The target is a DUF2383 domain-containing protein from Alphaproteobacteria, with this sequence: MNPSAQDILRGCVENLEELVAPEISSPHAKSAMMCARMLINHVILRLDQEGAALVEDCREKRRLLATLAEAGEFPPALAAEVRTLAADAEPGHIAMADLTARNDAWKRLFERALAEPLAPAVRTSLRAQLAAQIGREAAYCVPALDGPMF

The starting design is a 91-residue minibinder: GDVEKAKEILSKQAEIAEENPELSSEKAVAKAKELLKLYADFLEENLDEFSKKQIISILKQAKLQAMAITSDELSKIIEKEFDEYIKEFEK

In silico complex, binder last:
């Protein structure tokens, strides 16, 4: 059985910390190595958690934005784009790139909705969904900052 | 000089994170500010150690790190603002 992508990345971090870092004296090289370590640890967190977070974000934004578009709460151009994206079949996907692209499309429409001068109740609903997005992302948008950075 | 300009860029980016608290968790914003200050302090502690190219590299490192620990919407703002300031710094 092949090691997981996360196990491979954990091995890379271990090698950087145990074998490479002690051999580096240049401040610039130290900075670059510690940056790589932190970013690899971030990717490990994303591999574990980002897919589920993006699926849920797409589902929640689709539900909210399509409901608001059908209720006549958006300008016609925005409502039409929401309806078009909501009508696309959910991809039968396991590819992260496809999930990310679909989530980006929902986030772009959501950002436009947040910028519209909408009824106060509608804005409250949109801000509640923004808070929900941030809550989901908090699982992997966190620093792994134990120990020295430099 | 170049280090002073780079520290100014890092300070402006820390302000962007603080000014947009609704776009990321309070903990992530606080850590982004701490991260950017650590890069600024690192540049000052090694003031004469870096070429302009190396300072640009460190700014790009700080950009990627700040983006990684903030929510998607704030990270888009951070990326855009860093890219604009780094381009001006290169002049």
């Amino acid at each position: 059985m092949n090691p997981s992508a996360q196990d491979i990345l954990r091995g890379c971090v271990e090698n950087l910390e145990e074998l490479v870092a002690p051999e580096i004296s240049s401040p610039h090289a130290k900075s670059a190595m510690m940056c790589a370590r932190m970013l690899i640890n971030h990717v490990i967190l994303r591999l574990d958690q980002e897919g589920a977070a993006l699926v849920e974000d797409c589902r929640e934004k689709r539900r909210l934005l399509a409901t608001l578009a059908e209720a006549g709460e958006f300008p016609p151009a925005l409502a039409a784009e929401v309806r078009t994206l909501a009508a696309d079949a959910e991809p039968g996907h396991i590819a992260m790139a496809d999930l990310t692209a679909r989530n980006d499309a929902w986030k772009r429409l959501f950002e436009r909705a947040l910028a519209e001068p909408l009824a106060p109740a509608v804005r409250t609903s949109l801000r509640a969904q923004l808070a929900a997005q941030i809550g989901r992302e908090a699982a992997y948008c966190v620093p792994a900052l134990d120990g020295p950075m430099f | 000089g170049d280090v002073e300009k780079a520290k100014e860029i890092l300070s402006k980016q820390a302000e962007i994170a603080e000014e947009n608290p609704e776009l990321s968790s309070e903990k992530a914003v606080a850590k982004a500010k701490e991260l950017l200050k650590l890069y600024a302090d690192f540049l000052e502690e090694n003031l004469d150690e870096f070429s302009k190219k190396q300072i640009i590299s460190i700014l790009k490192q700080a950009k990627l790190q700040a983006m990684a620990i903030t929510s998607d919407e704030l990270s888009k703002i951070i990326e855009k603002e860093f890219d604009e300031y780094i381009k001006e710094f290169e002049k």

The target's site spans helical residues from Pro27 to His42, a charged patch including Asp104, Lys107, Glu111 and Glu137, and nonpolar loop residues between Cys141 and Phe150. Every structure and outcome here is computed, with nothing measured in a laboratory. Each round alters the best design so far. Replaced residues always belong to the binder, and their contact partners to the target.

Binder Leu38, in helix 2, rests on target Met149, while Glu81 has no stable partner. Will the target be bound less tightly after Leu38Ala/Glu81Ala? Yes, far less tightly, the prediction says, and no reliable complex emerges. Lost nonpolar contact with Met149 is a plausible cause, though neither replacement is tested alone.

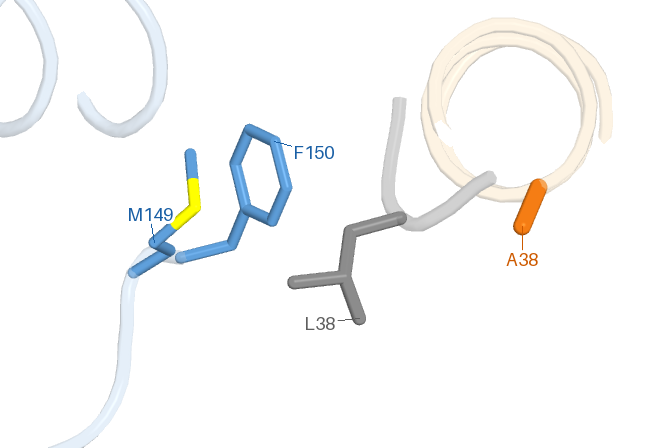
Leu38Ala is overlaid on the earlier pose near target Met149 and Phe150, with the old side chain gray, the new orange and the target blue. These views use one predicted model apiece and draw its polar contacts as dashes; a bond that most other predictions lack is treated as absent in the text.

Near Leu38, binder Phe42 touches Pro27, Ser31 and Phe150; in helix 4, Asp72 forms a salt bridge with Lys107. What does Leu38Arg/Phe42Met/Asp72Glu do to the interaction? It greatly loosens the predicted interaction, leaving the binder's placement uncertain. Arginine's charge may suit the nonpolar Met149 patch poorly.

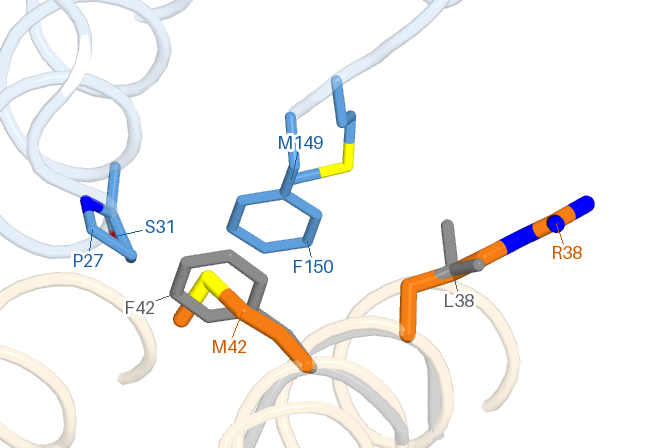
Phe42Met and Leu38Arg are overlaid on the earlier pose near target Pro27, Met149 and Phe150.

Binder Leu23 grazes Leu130 and Ile134, Lys31 leans on Pro143, and Gln61 hydrogen-bonds to Ser31 while touching Cys35. Does Leu23Ile/Lys31Ile/Gln61Tyr compromise binding? Yes, predicted binding is severely compromised, with no trustworthy arrangement to inspect. A bulky tyrosine perhaps cannot fit where glutamine makes its hydrogen bond.

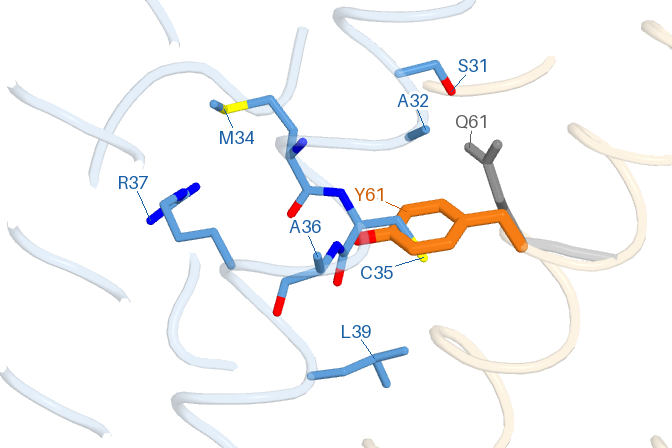
Gln61Tyr is overlaid on the earlier pose near target Ser31 and Cys35.

Binder Asn46 contacts Pro27, Thr70 brushes Cys141, and Lys76 has no regular partner. Which binds more tightly, Asn46Val/Thr70Tyr/Lys76Tyr or the best design so far? The unchanged design does, by a wide predicted margin. The variant cannot be placed reliably, so contacts cannot identify the cause.

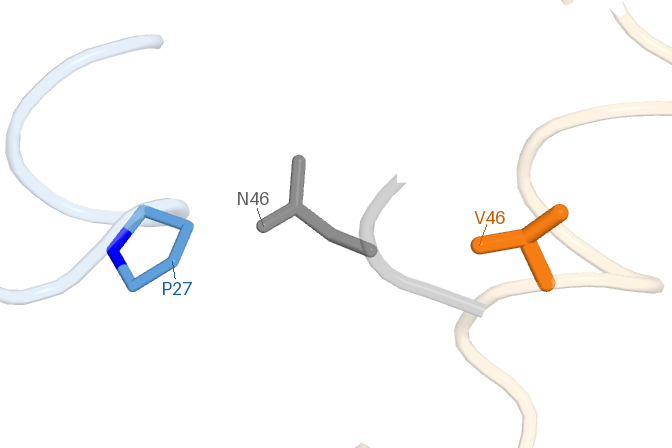
Asn46Val is overlaid on the earlier pose beside target Pro27.

Binder Gln54, in helix 3, lies against His28, and Phe42 spans Pro27, Ser31 and Phe150. Is the binder improved by Phe42Asn/Gln54Glu? It appears not; predicted binding is about the same, and the starting design stays. Glu54 keeps His28, Asn42 keeps only Phe150, and binder Tyr39 loses Phe150. Either the aromatic ring is dispensable or the glutamate offsets its loss.

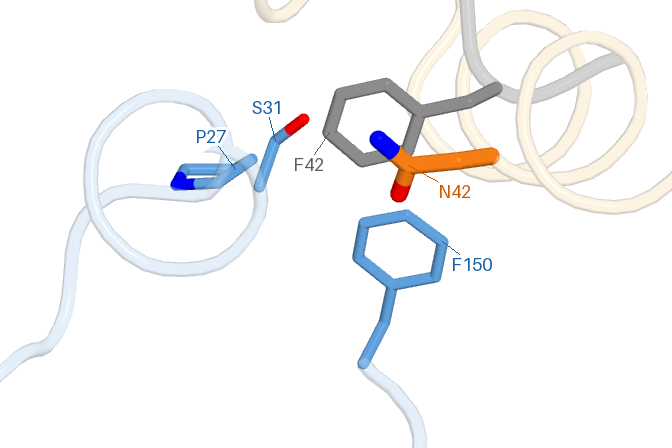
Phe42Asn is shown with target Pro27, Ser31 and Phe150.

Binder Lys31 meets Pro143, Ile58 meets His28, and Gln65 lies across Cys35, Met38 and Leu39. Does Lys31Ile/Ile58Leu/Gln65Leu improve complementarity? No, modelled binding worsens sharply, and no convincing complex forms. Added hydrophobicity seems insufficient, even facing nonpolar partners.

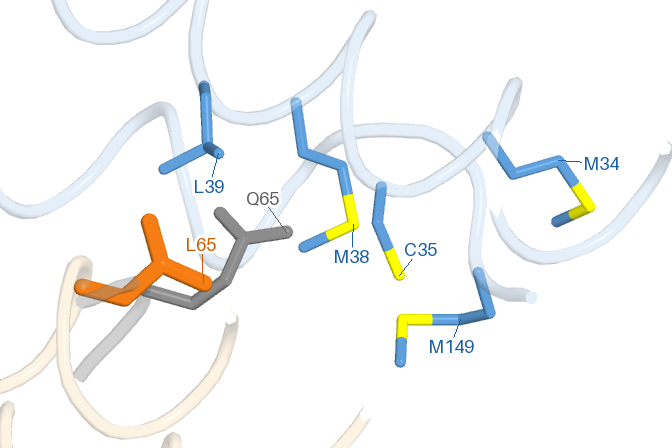
Gln65Leu is shown with target Cys35, Met38 and Leu39.

Binder Pro21, in helix 1, makes no lasting target contact. Will the target be bound less tightly after Pro21Ile? No, it is predicted to be bound more tightly, and the replacement is carried forward. Ile21 also lacks a partner, while binder Ala68 loses its backbone hydrogen bond to His42 and Ile69 loses Val142. Contacts do not explain the gain; removing a proline may steady the helix.

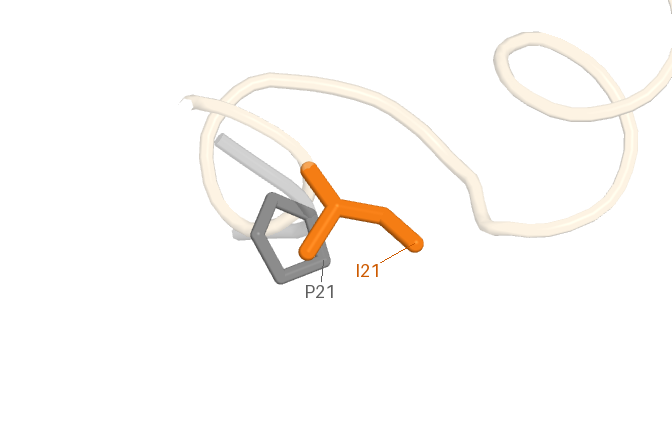
Pro21Ile is shown with no target residue near enough to draw.

Binder Gln54 rests against His28. What does Gln54Ser do to the interaction? It loosens the computed interaction drastically, leaving no dependable pose. Since glutamate is tolerated here alongside Phe42Asn, serine may simply be too short to reach the histidine.

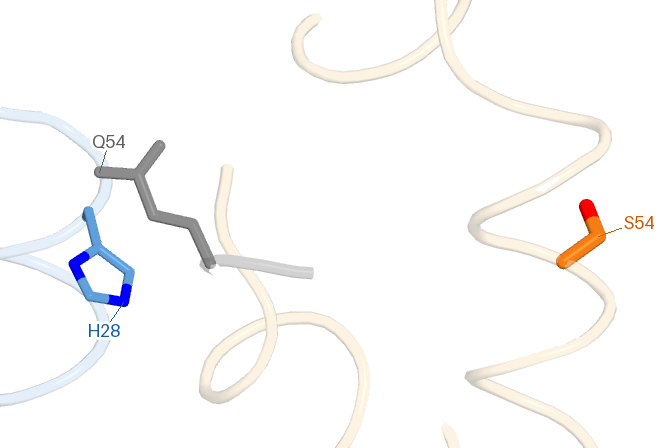
Gln54Ser is overlaid on the earlier pose beside target His28.

Binder Asn46, at the end of helix 2, touches Pro27. Does Asn46Ala compromise binding? Yes, predicted binding falls steeply and the pose becomes uncertain. Asparagine's polar amide may support both the contact and the helix end, which neither alanine nor the earlier valine would reproduce.

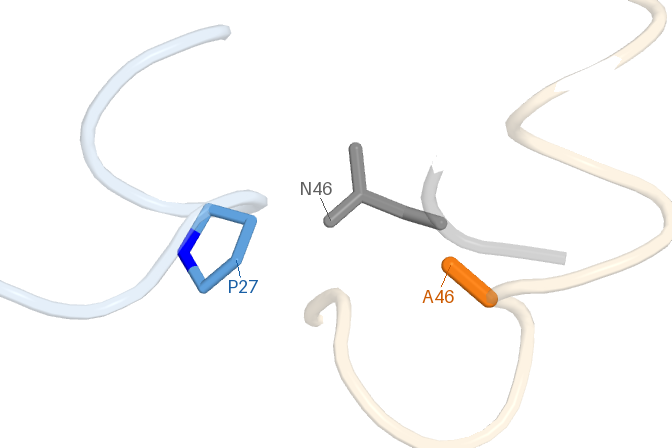
Asn46Ala is overlaid on the earlier pose beside target Pro27.

Binder Glu73 sits near the like-charged Glu111, Gln54 touches His28, and Glu81 has no stable partner. Which binds more tightly, Gln54Glu/Glu73Gln/Glu81Gln or the best design so far? The variant is predicted to, and all three replacements are kept. Gln73 hydrogen-bonds to Glu111 and Gln133, and Glu54 retains His28. Binder Ile69 gains Leu145, while Lys76 loses a salt bridge it has meanwhile formed with Glu111. Trading repulsion for hydrogen bonds probably helps, although its share is not isolated.

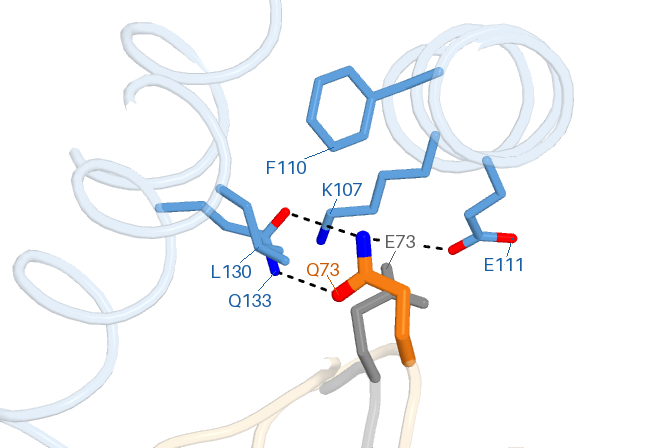
Glu73Gln is shown with target Lys107, Glu111 and Gln133.

Binder Phe50, in a loop, covers Pro27 and His28, and Lys76 now pairs with Asp104. Is the binder improved by Phe50Ile/Lys76Ile? It appears not; predicted binding is far worse, with no credible placement. Losing the aromatic ring, the salt bridge or both could be responsible.

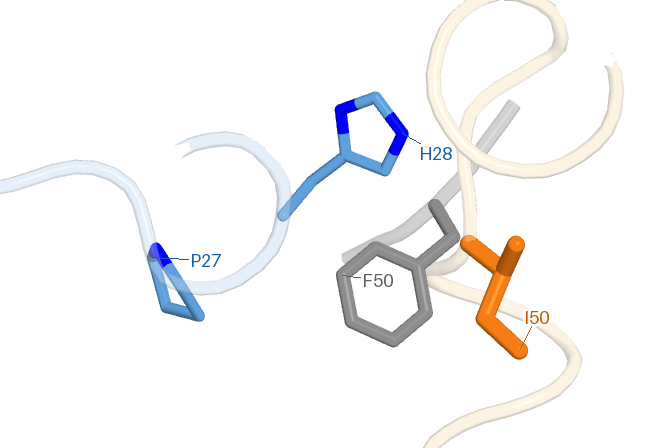
Phe50Ile is overlaid on the earlier pose near target Pro27 and His28.

Binder Ile69, ending helix 3, touches Leu145, while loop residue Leu47 has no consistent partner. Does Leu47Ala/Ile69Leu improve complementarity? Yes, predicted binding improves, and both replacements are kept. Leu69 nestles against Val142 and Pro143, and its backbone hydrogen-bonds to that of Cys141. Leucine branches farther from the backbone, perhaps letting the chains approach, though Ala47 may also contribute.

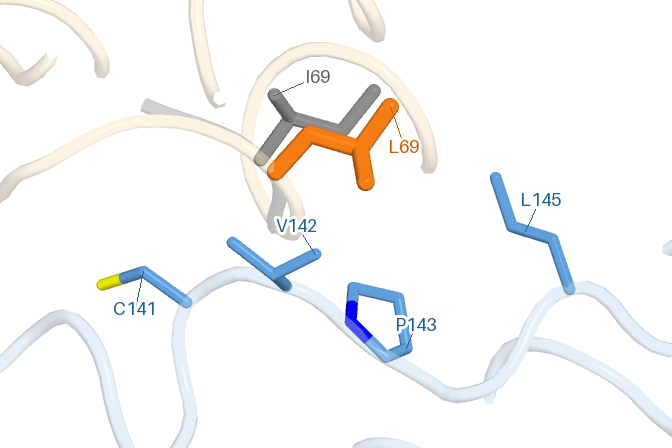
Ile69Leu is shown with target Cys141, Val142, Pro143 and Leu145.

Binder Lys31 now leans on Val142, and Asn46 still meets Pro27. Will the target be bound less tightly after Lys31Ile/Asn46Val? Yes, much less tightly in the prediction, which finds no reliable pose. Losing Asn46 could suffice, though every variant carrying Lys31Ile also fares badly.

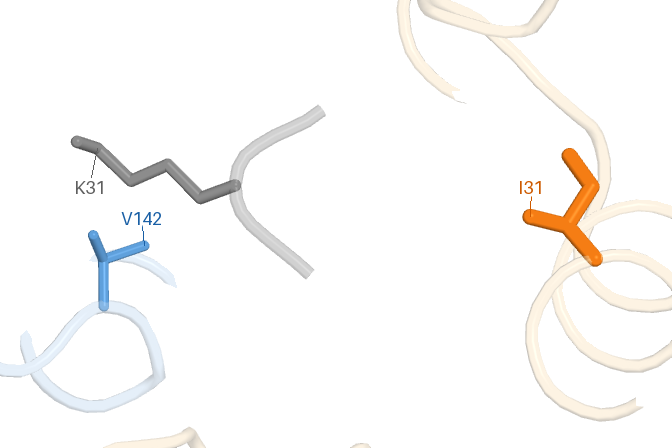
Lys31Ile is overlaid on the earlier pose beside target Val142.

Binder Leu23 skims Leu130 and Ile134, Glu54 touches His28, and Ala68 sits against His42. What does Leu23Tyr/Glu54Asp/Ala68Gly do to the interaction? It loosens the predicted interaction. Tyr23 makes only glancing contacts, Asp54 keeps His28, and Gly68 merely brushes His42, Tyr140 and Cys141. Binder Leu35 gains Leu145 and Glu49 gains Pro27, but glycine's flexibility and missing methyl group may cost more.

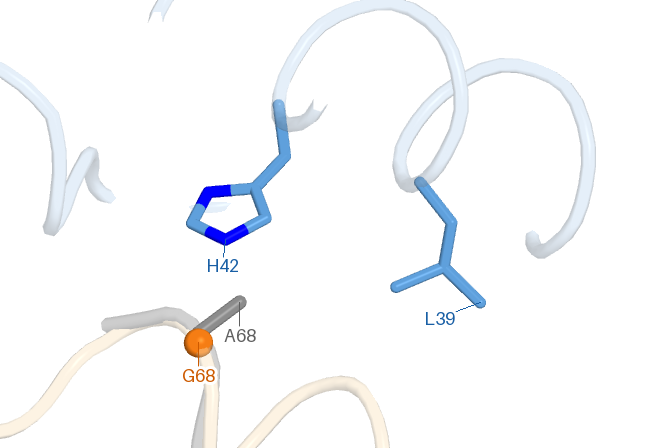
Ala68Gly is shown with target Leu39 and His42.

Binder Phe42 spans Pro27, Ser31 and Phe150; Gln61 meets Ser31, Ala32 and Cys35; and Leu69 holds Cys141 through Pro143. Does Phe42Lys/Gln61Lys/Leu69Glu compromise binding? Yes, modelled binding suffers greatly, and the binder shifts. Lys42 keeps only Phe150, Lys61 retains Cys35 and the Ser31 hydrogen bond, and Glu69 just grazes Val142. Binder Phe50 leaves Pro27 and His28 for Phe150. These largely nonpolar surfaces probably accommodate charges poorly.

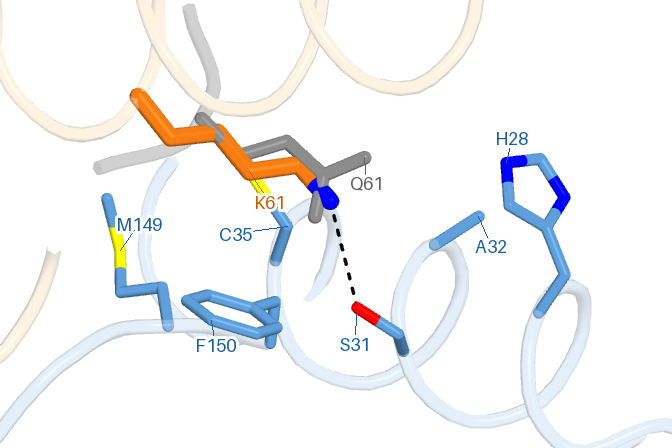
Gln61Lys is shown with target Ser31, Ala32 and Cys35.

Binder Leu35, in helix 2, presses on Met149, and Glu54 on His28. Which binds more tightly, Leu35Ala/Glu54Arg or the best design so far? The existing design does, by a large computed margin. In the variant's shifted pose, both new residues scarcely reach their partners, and binder Phe50, Gln61 and Leu69 lose contacts. Alanine may be too small, and arginine too long or unsuitably charged.

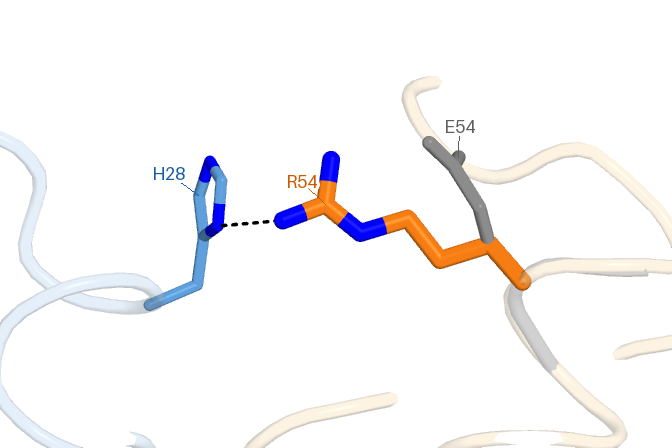
Glu54Arg is shown beside target His28, with the old binder overlaid on the new pose.

Binder Asp72 forms a salt bridge with Lys107 and a backbone hydrogen bond with Glu137, close to the negative charges of Asp104 and Glu137. Is the binder improved by Asp72Glu? It appears not; predicted binding worsens. Glu72 keeps these contacts, but binder Lys76 loses its salt bridge to Asp104. The extra length likely disturbs this network of charges.

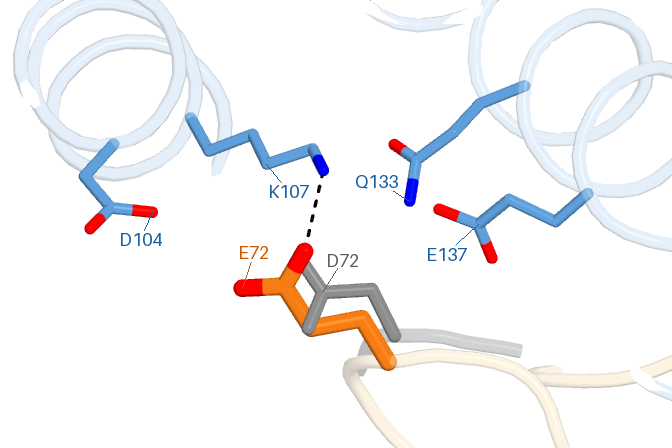
Asp72Glu is shown with target Asp104, Lys107 and Glu137.

The best design overall carries Pro21Ile/Leu47Ala/Gln54Glu/Ile69Leu/Glu73Gln/Glu81Gln. It is predicted to bind far better than the start, with a confidently modelled interface: GDVEKAKEILSKQAEIAEENIELSSEKAVAKAKELLKLYADFLEENADEFSKKEIISILKQAKLQAMALTSDQLSKIIEKQFDEYIKEFEK

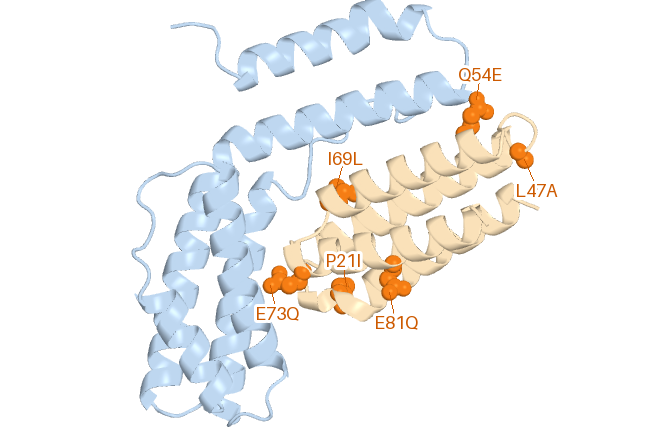
The final complex shows the target in pale blue, the binder in pale orange and the replaced side chains as orange spheres.

For this target, the predictions favor nonpolar side chains against its loop: binder Leu35, Leu38 and Tyr39 around Met149, and Leu69 on Val142 and Pro143. Around target Pro27 and His28, they favor binder Asn46, an aromatic residue at 50, and the length of glutamate or glutamine at 54. Binder Gln61, Gln65 and Ala68 follow the target helix from Ser31 to His42. The charged patch is best matched by a short acid at binder position 72, a neutral amide at 73 and lysine at 76, while away from the interface isoleucine beats proline at 21. Single replacements argue most directly against shortening 46 to alanine or 54 to serine, and against lengthening 72. Combined replacements suggest also avoiding new charges on nonpolar patches and trimming the leucines that meet target Met149.